# Nanobody mutations against a Burkholderiales HTH LytTR-type domain-containing protein

Target, the HTH LytTR-type domain-containing protein: MQRLHGTISPAQAASNAPIRILQASVGNQLHMVPVQDVVYFEAADKYVRVLTANHEYLLRTPLKELLLQLDAQEFWQIHRGTVVRSGSIAQTQRDDTGRLTLTLRERPEKLAVSRLYASRFKPM

Starting nanobody, numbered sequentially like the target: QLQLVESGGGLVQAGGSMRLSCAASGSISGYLMGWHRQAPGKQRELVAAIFGEGTGYDDSVKGRFTISRDNTKNTVYLQMNSLKVEDTAVYYCARFKTAHSPETYWGQGTQVTVSS

None of these binders was made or assayed; all structures and outcomes are predictions.

## G52R

G52R was expected to weaken the complex relative to the starting design, the initial baseline. Gly52 in CDR2 only grazed target Glu56, and the mutant could not be placed reliably. The position may need glycine's small size or backbone freedom.

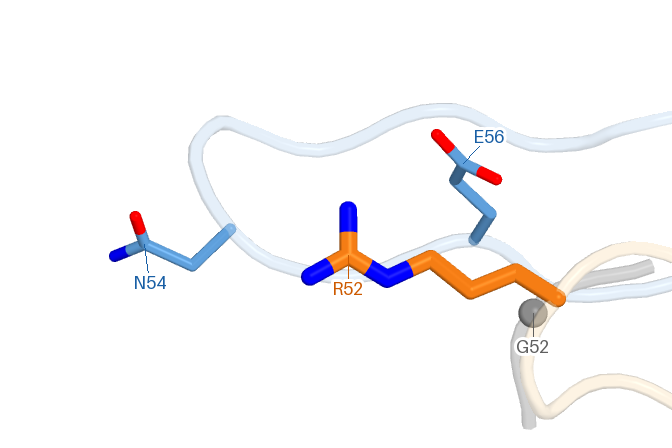
G52R near target Asn54 and Glu56, with the old side chain gray, the new one orange and target residues blue. Each close-up shows one of several predicted models, with close polar atoms joined by dashes; the description keeps to bonds found in a majority of the models.

## F51R

F51R was predicted to reduce affinity and was dropped. Phe51 in CDR2 lay against target Arg49, Leu51, Glu56 and Leu58. The mutant's contacts were uncertain, but arginine probably suited neither the two leucines nor the positive charge of Arg49.

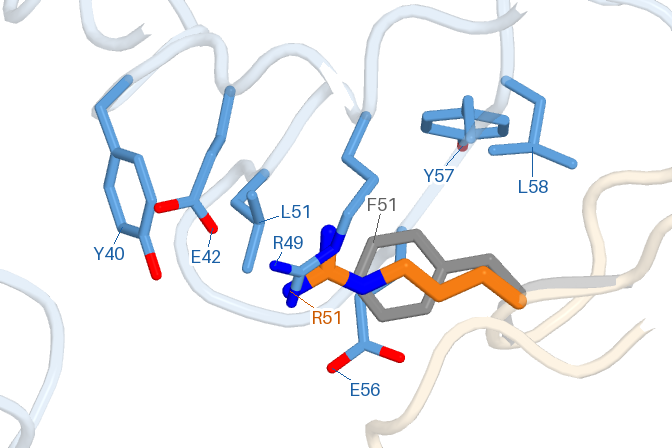
F51R overlaid on the baseline pose, with target Arg49, Leu51, Glu56 and Leu58.

## D58T and F96L

With D58T and F96L, the modelled interface was likely worse than the baseline's, and neither was kept. Binder Asp58 had brushed target Lys46, Tyr47 and Arg60, while Phe96 in CDR3 rested on target Asp45. Losing a negative charge near two basic residues may have hurt, but no dependable pose emerged and neither mutation was tried alone.

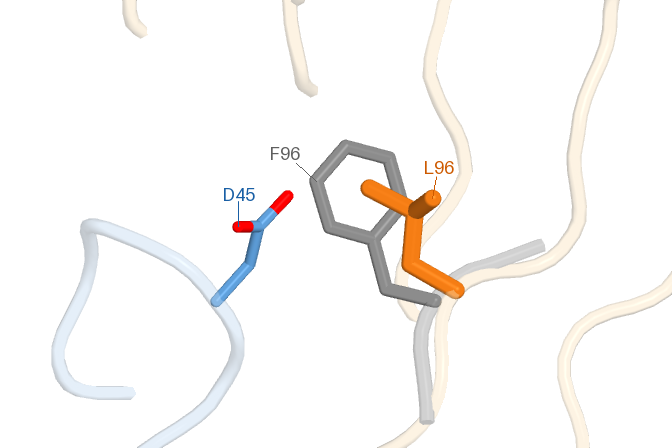
F96L beside target Asp45.

## F51L

F51L was expected to loosen the complex, so Phe51 stayed. The mutant's position was unresolved. Leucine is also hydrophobic, which suggests that the patch around target Leu51 and Leu58 needed the broad, flat ring as well.

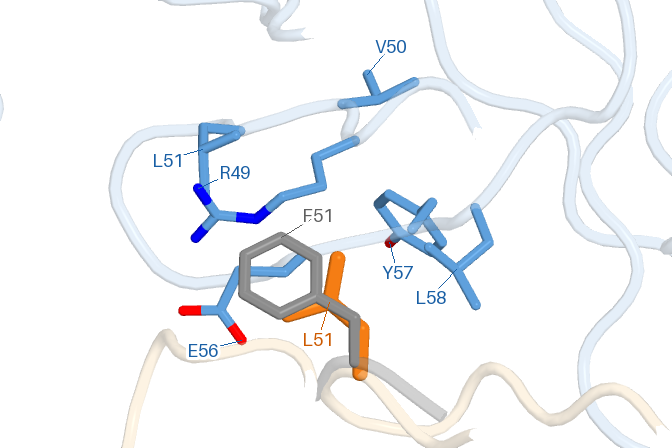
F51L among target Arg49, Leu51, Glu56 and Leu58.

## F51E and Y57K

F51E with Y57K lowered predicted affinity and was discarded, with no clear binding mode. Glutamate would put a charge against the target's leucines and near its Glu56. Binder Tyr57 had hydrogen-bonded to target Tyr47 and Arg60 through its backbone; lysine could do likewise, but might repel that arginine.

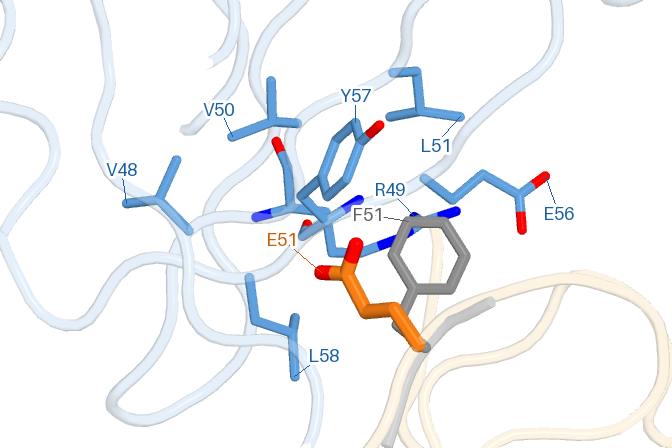
F51E overlaid on the baseline pose, with target Arg49, Leu51, Glu56 and Leu58.

## E53G

The computed interface of E53G was likely poorer than that of the baseline, which stood. Glu53 in CDR2 leaned on target Val26 and His55 and hydrogen-bonded to His55 and the Glu56 backbone. No reliable pose was found, but glycine would forfeit the side-chain contacts and might loosen the backbone pairing.

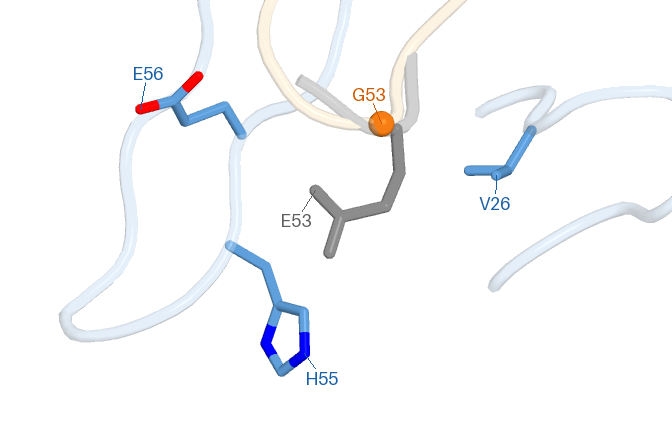
E53G with target Val26, His55 and Glu56.

## F51D and G52D

F51D with G52D was expected to weaken binding and was set aside. Although the new contacts could not be assigned, the pair removed the binder's ring and introduced two carboxylates near target Glu56, plausibly adding repulsion to lost packing.

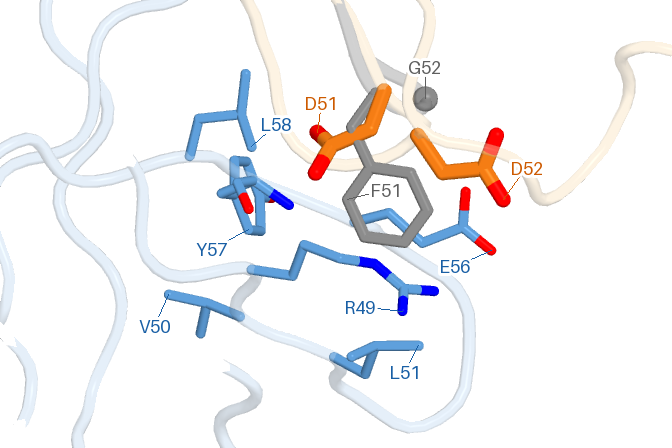
F51D and G52D overlaid on the baseline pose, with target Arg49, Leu51, Glu56 and Leu58.

## E53G and S101V

E53G with S101V was predicted to be affinity-reducing and was not kept. Ser101 in CDR3 had no consistent target contact, and the mutant's placement was uncertain. The result resembled E53G alone, so valine apparently could not make up for the missing glutamate.

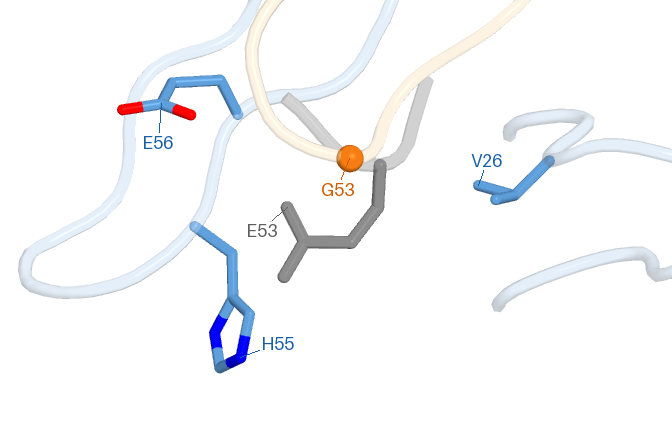
E53G beside target Val26, His55 and Glu56.

## H100S

The modelled interface of H100S was likely on a par with the baseline's, so His100 stayed. This CDR3 histidine hydrogen-bonded to target Glu42 and touched Leu111 and Ala112. Serine gave up that packing but bonded to Glu42 through both side chain and backbone, while binder Ala99 gained contact with target Gly81. The gains and losses may have cancelled.

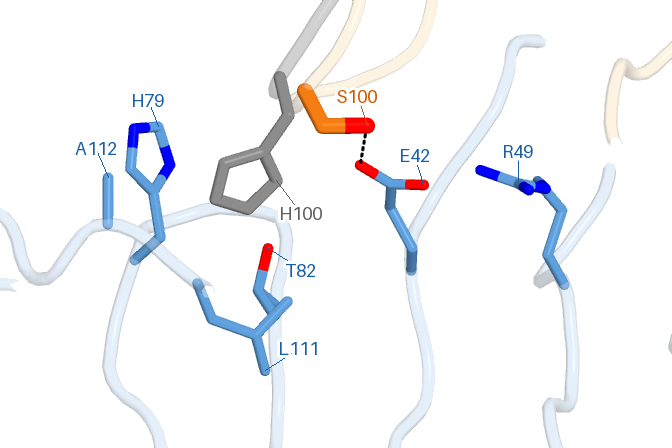
H100S with target Glu42, Leu111 and Ala112.

## G52H and E53Q

G52H with E53Q was expected to weaken the complex and was dropped. Histidine added bulk beside target Glu56, and glutamine removed the charge from the partner of target His55. Without a trustworthy pose the cause remained open, though the result fitted a preference for Gly52.

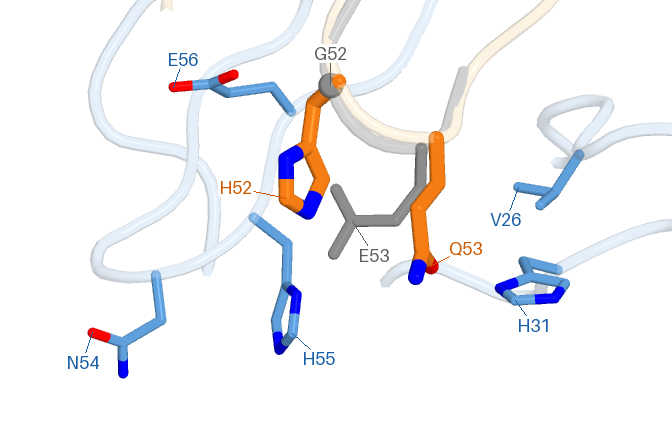
G52H and E53Q overlaid on the baseline pose, with target Val26, Asn54, His55 and Glu56.

## F51I and E53A

F51I with E53A reduced computed affinity, leaving the baseline in place. The mutant had no settled orientation. Branched isoleucine probably covered the target's leucines less well than a ring, and alanine could not supply a side-chain hydrogen bond to target His55.

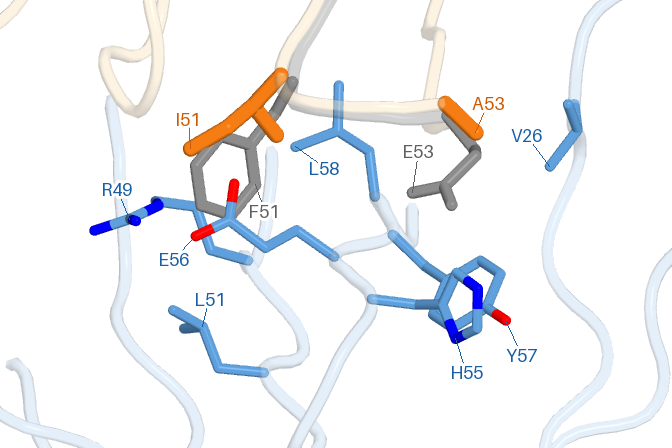
F51I and E53A with target Val26, Leu51, His55 and Leu58.

## A49D and D58Y

The predicted interface with A49D and D58Y was likely worse, and neither was retained. Binder Ala49 sat against target Tyr47, where aspartate might bury a charge. Replacing binder Asp58 also removed an acid near target Lys46 and Arg60. No firm pose was available to distinguish these explanations.

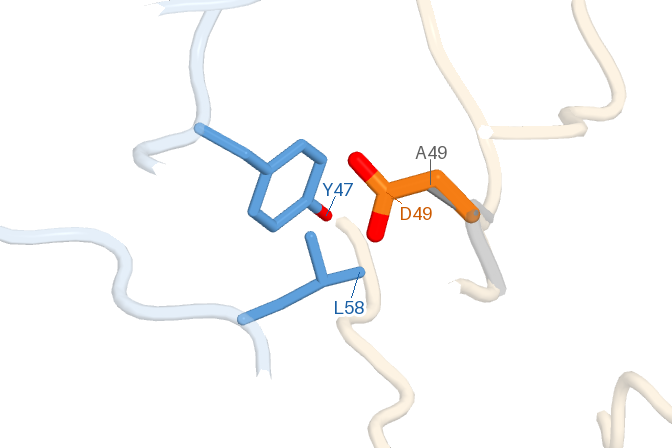
A49D overlaid on the baseline pose, with target Tyr47 and Leu58.

## A99H

A99H was expected to strengthen the complex, and this mutant became the baseline. Ala99 in CDR3 had touched only target His79. Histidine kept that contact, reached target Glu42 and added a backbone hydrogen bond to it. Fuller engagement of this polar patch apparently outweighed the lost contact between binder His100 and target Leu111.

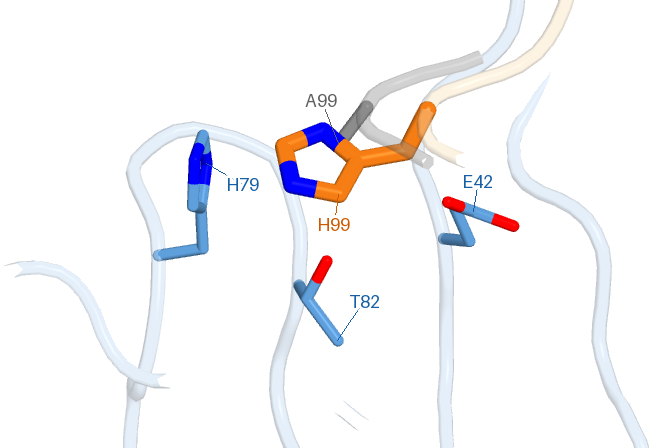
A99H with target Glu42, His79 and Thr82.

## G54A

G54A was predicted to cut affinity sharply against the A99H baseline and was discarded. Binder Gly54 had paired backbone to backbone with target Glu56. The mutant could not be positioned with confidence; even a methyl group may have crowded this close approach or disfavored the required backbone shape.

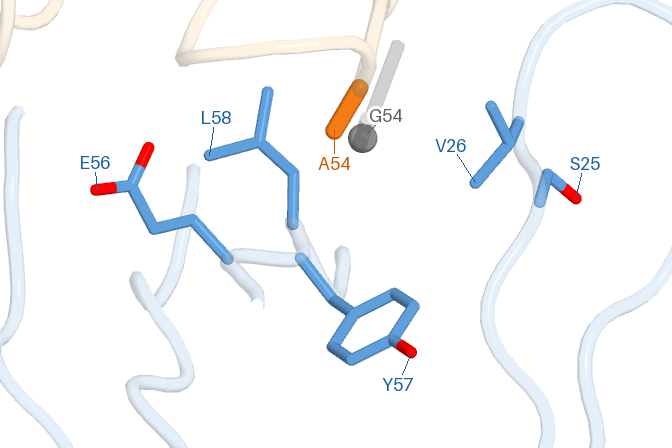
G54A among target Ser25, Val26, Glu56, Tyr57 and Leu58.

## T55S and Y57F

With T55S and Y57F, the modelled interface was likely far worse, so the baseline stood. Binder Thr55 had hydrogen-bonded to the backbones of target Ser25 and Gly27, while binder Tyr57 now only skimmed target Gly27, Tyr47 and Arg60. The mutant lacked a reliable pose, and the old contacts did not explain why removing a methyl and a hydroxyl cost so much.

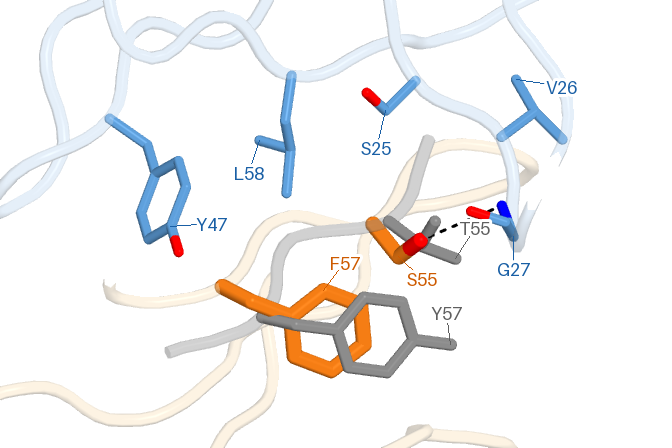
T55S and Y57F with target Ser25, Gly27 and Tyr47.

## F96I and H99N

F96I with H99N was expected to strengthen the complex greatly, and both were carried forward. Asn99 stayed against target Glu42 and replaced histidine's backbone bond with side-chain hydrogen bonds to Glu42 and Thr82, plausibly because an amide can both donate and accept. Ile96 grazed target Asp45, whereas Phe96 had no stable contact in this baseline.

Elsewhere, target Lys46 gained a salt bridge to binder Asp58 and a hydrogen bond to the backbone of binder Leu46, and binder His100 met target Glu109. Neither mutation could be credited alone.

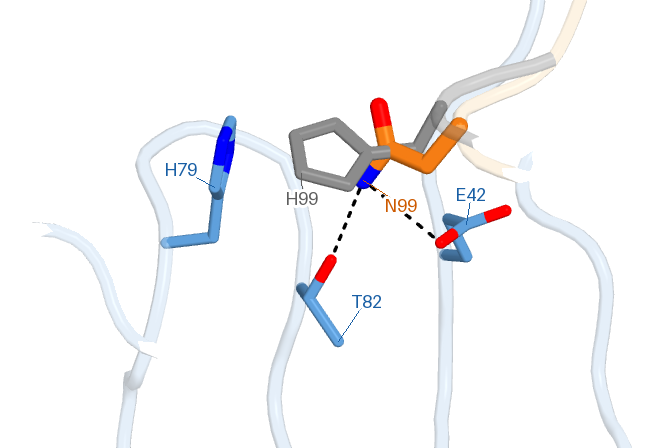
H99N with target Glu42, His79 and Thr82.

## F51Y and T55Y

F51Y with T55Y was predicted to be strongly affinity-reducing and was dropped. Its binding geometry was unresolved. Tyr51 would bring a hydroxyl to the target's leucine patch, and Tyr55 was probably too bulky to reproduce threonine's bond to the backbone of target Gly27.

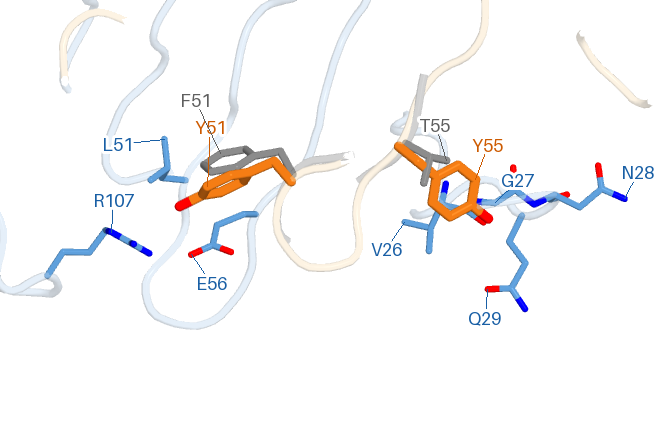
F51Y and T55Y overlaid on the baseline pose, with target Val26, Gly27, Leu51 and Glu56.

## E53M and Y57M

The computed interface with E53M and Y57M was likely better than the baseline's, and both were kept. Met53 lost glutamate's side-chain hydrogen bonds but preserved the backbone pairing with target Glu56 and extended its packing from target Val26 and His55 to target Tyr57. It also removed a negative charge near Glu56, which may have eased repulsion. Binder Met57 kept the backbone bond to target Tyr47 and added one to Arg60. The two contributions were not separated.

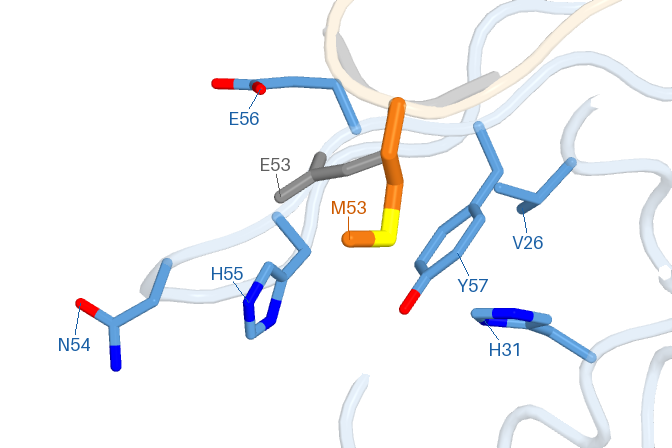
E53M with target Val26, His55, Glu56 and Tyr57.

## E53M, Y57M, F96I and A99N together

The best design carried these four mutations and was predicted to bind far better than the start.

Its sequence: QLQLVESGGGLVQAGGSMRLSCAASGSISGYLMGWHRQAPGKQRELVAAIFGMGTGMDDSVKGRFTISRDNTKNTVYLQMNSLKVEDTAVYYCARIKTNHSPETYWGQGTQVTVSS

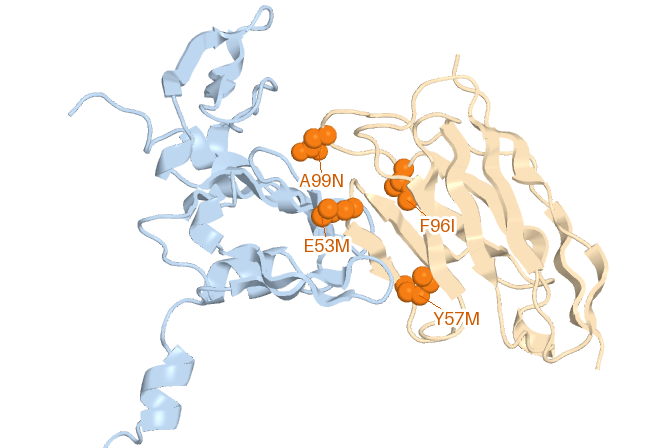
The final complex, with the target pale blue, the binder pale orange and side chains differing from the start as orange spheres.

The predictions favored a CDR2 whose positions 53 to 55 paired with the backbone of target Glu56 and Ser25. They favored Phe51 on the target's leucine patch, glycines at 52 and 54, Thr55, and methionines introduced together at 53 and 57, the former packing against target Val26, His55 and Tyr57.

Around that core, binder Leu32 and Thr98 met target Arg49, Leu46 and Ala49 met target Tyr47, and the acids Asp58 and Asp59 paired with target Lys46 and Arg60. In CDR3, the models preferred a polar residue at 99 facing target Glu42, best as asparagine alongside Ile96, and position 100 tolerated serine. They argued against replacing Phe51, enlarging either glycine or stripping the side chain from 53, and, on evidence from paired mutations only, against changing Ala49, Thr55 or Asp58.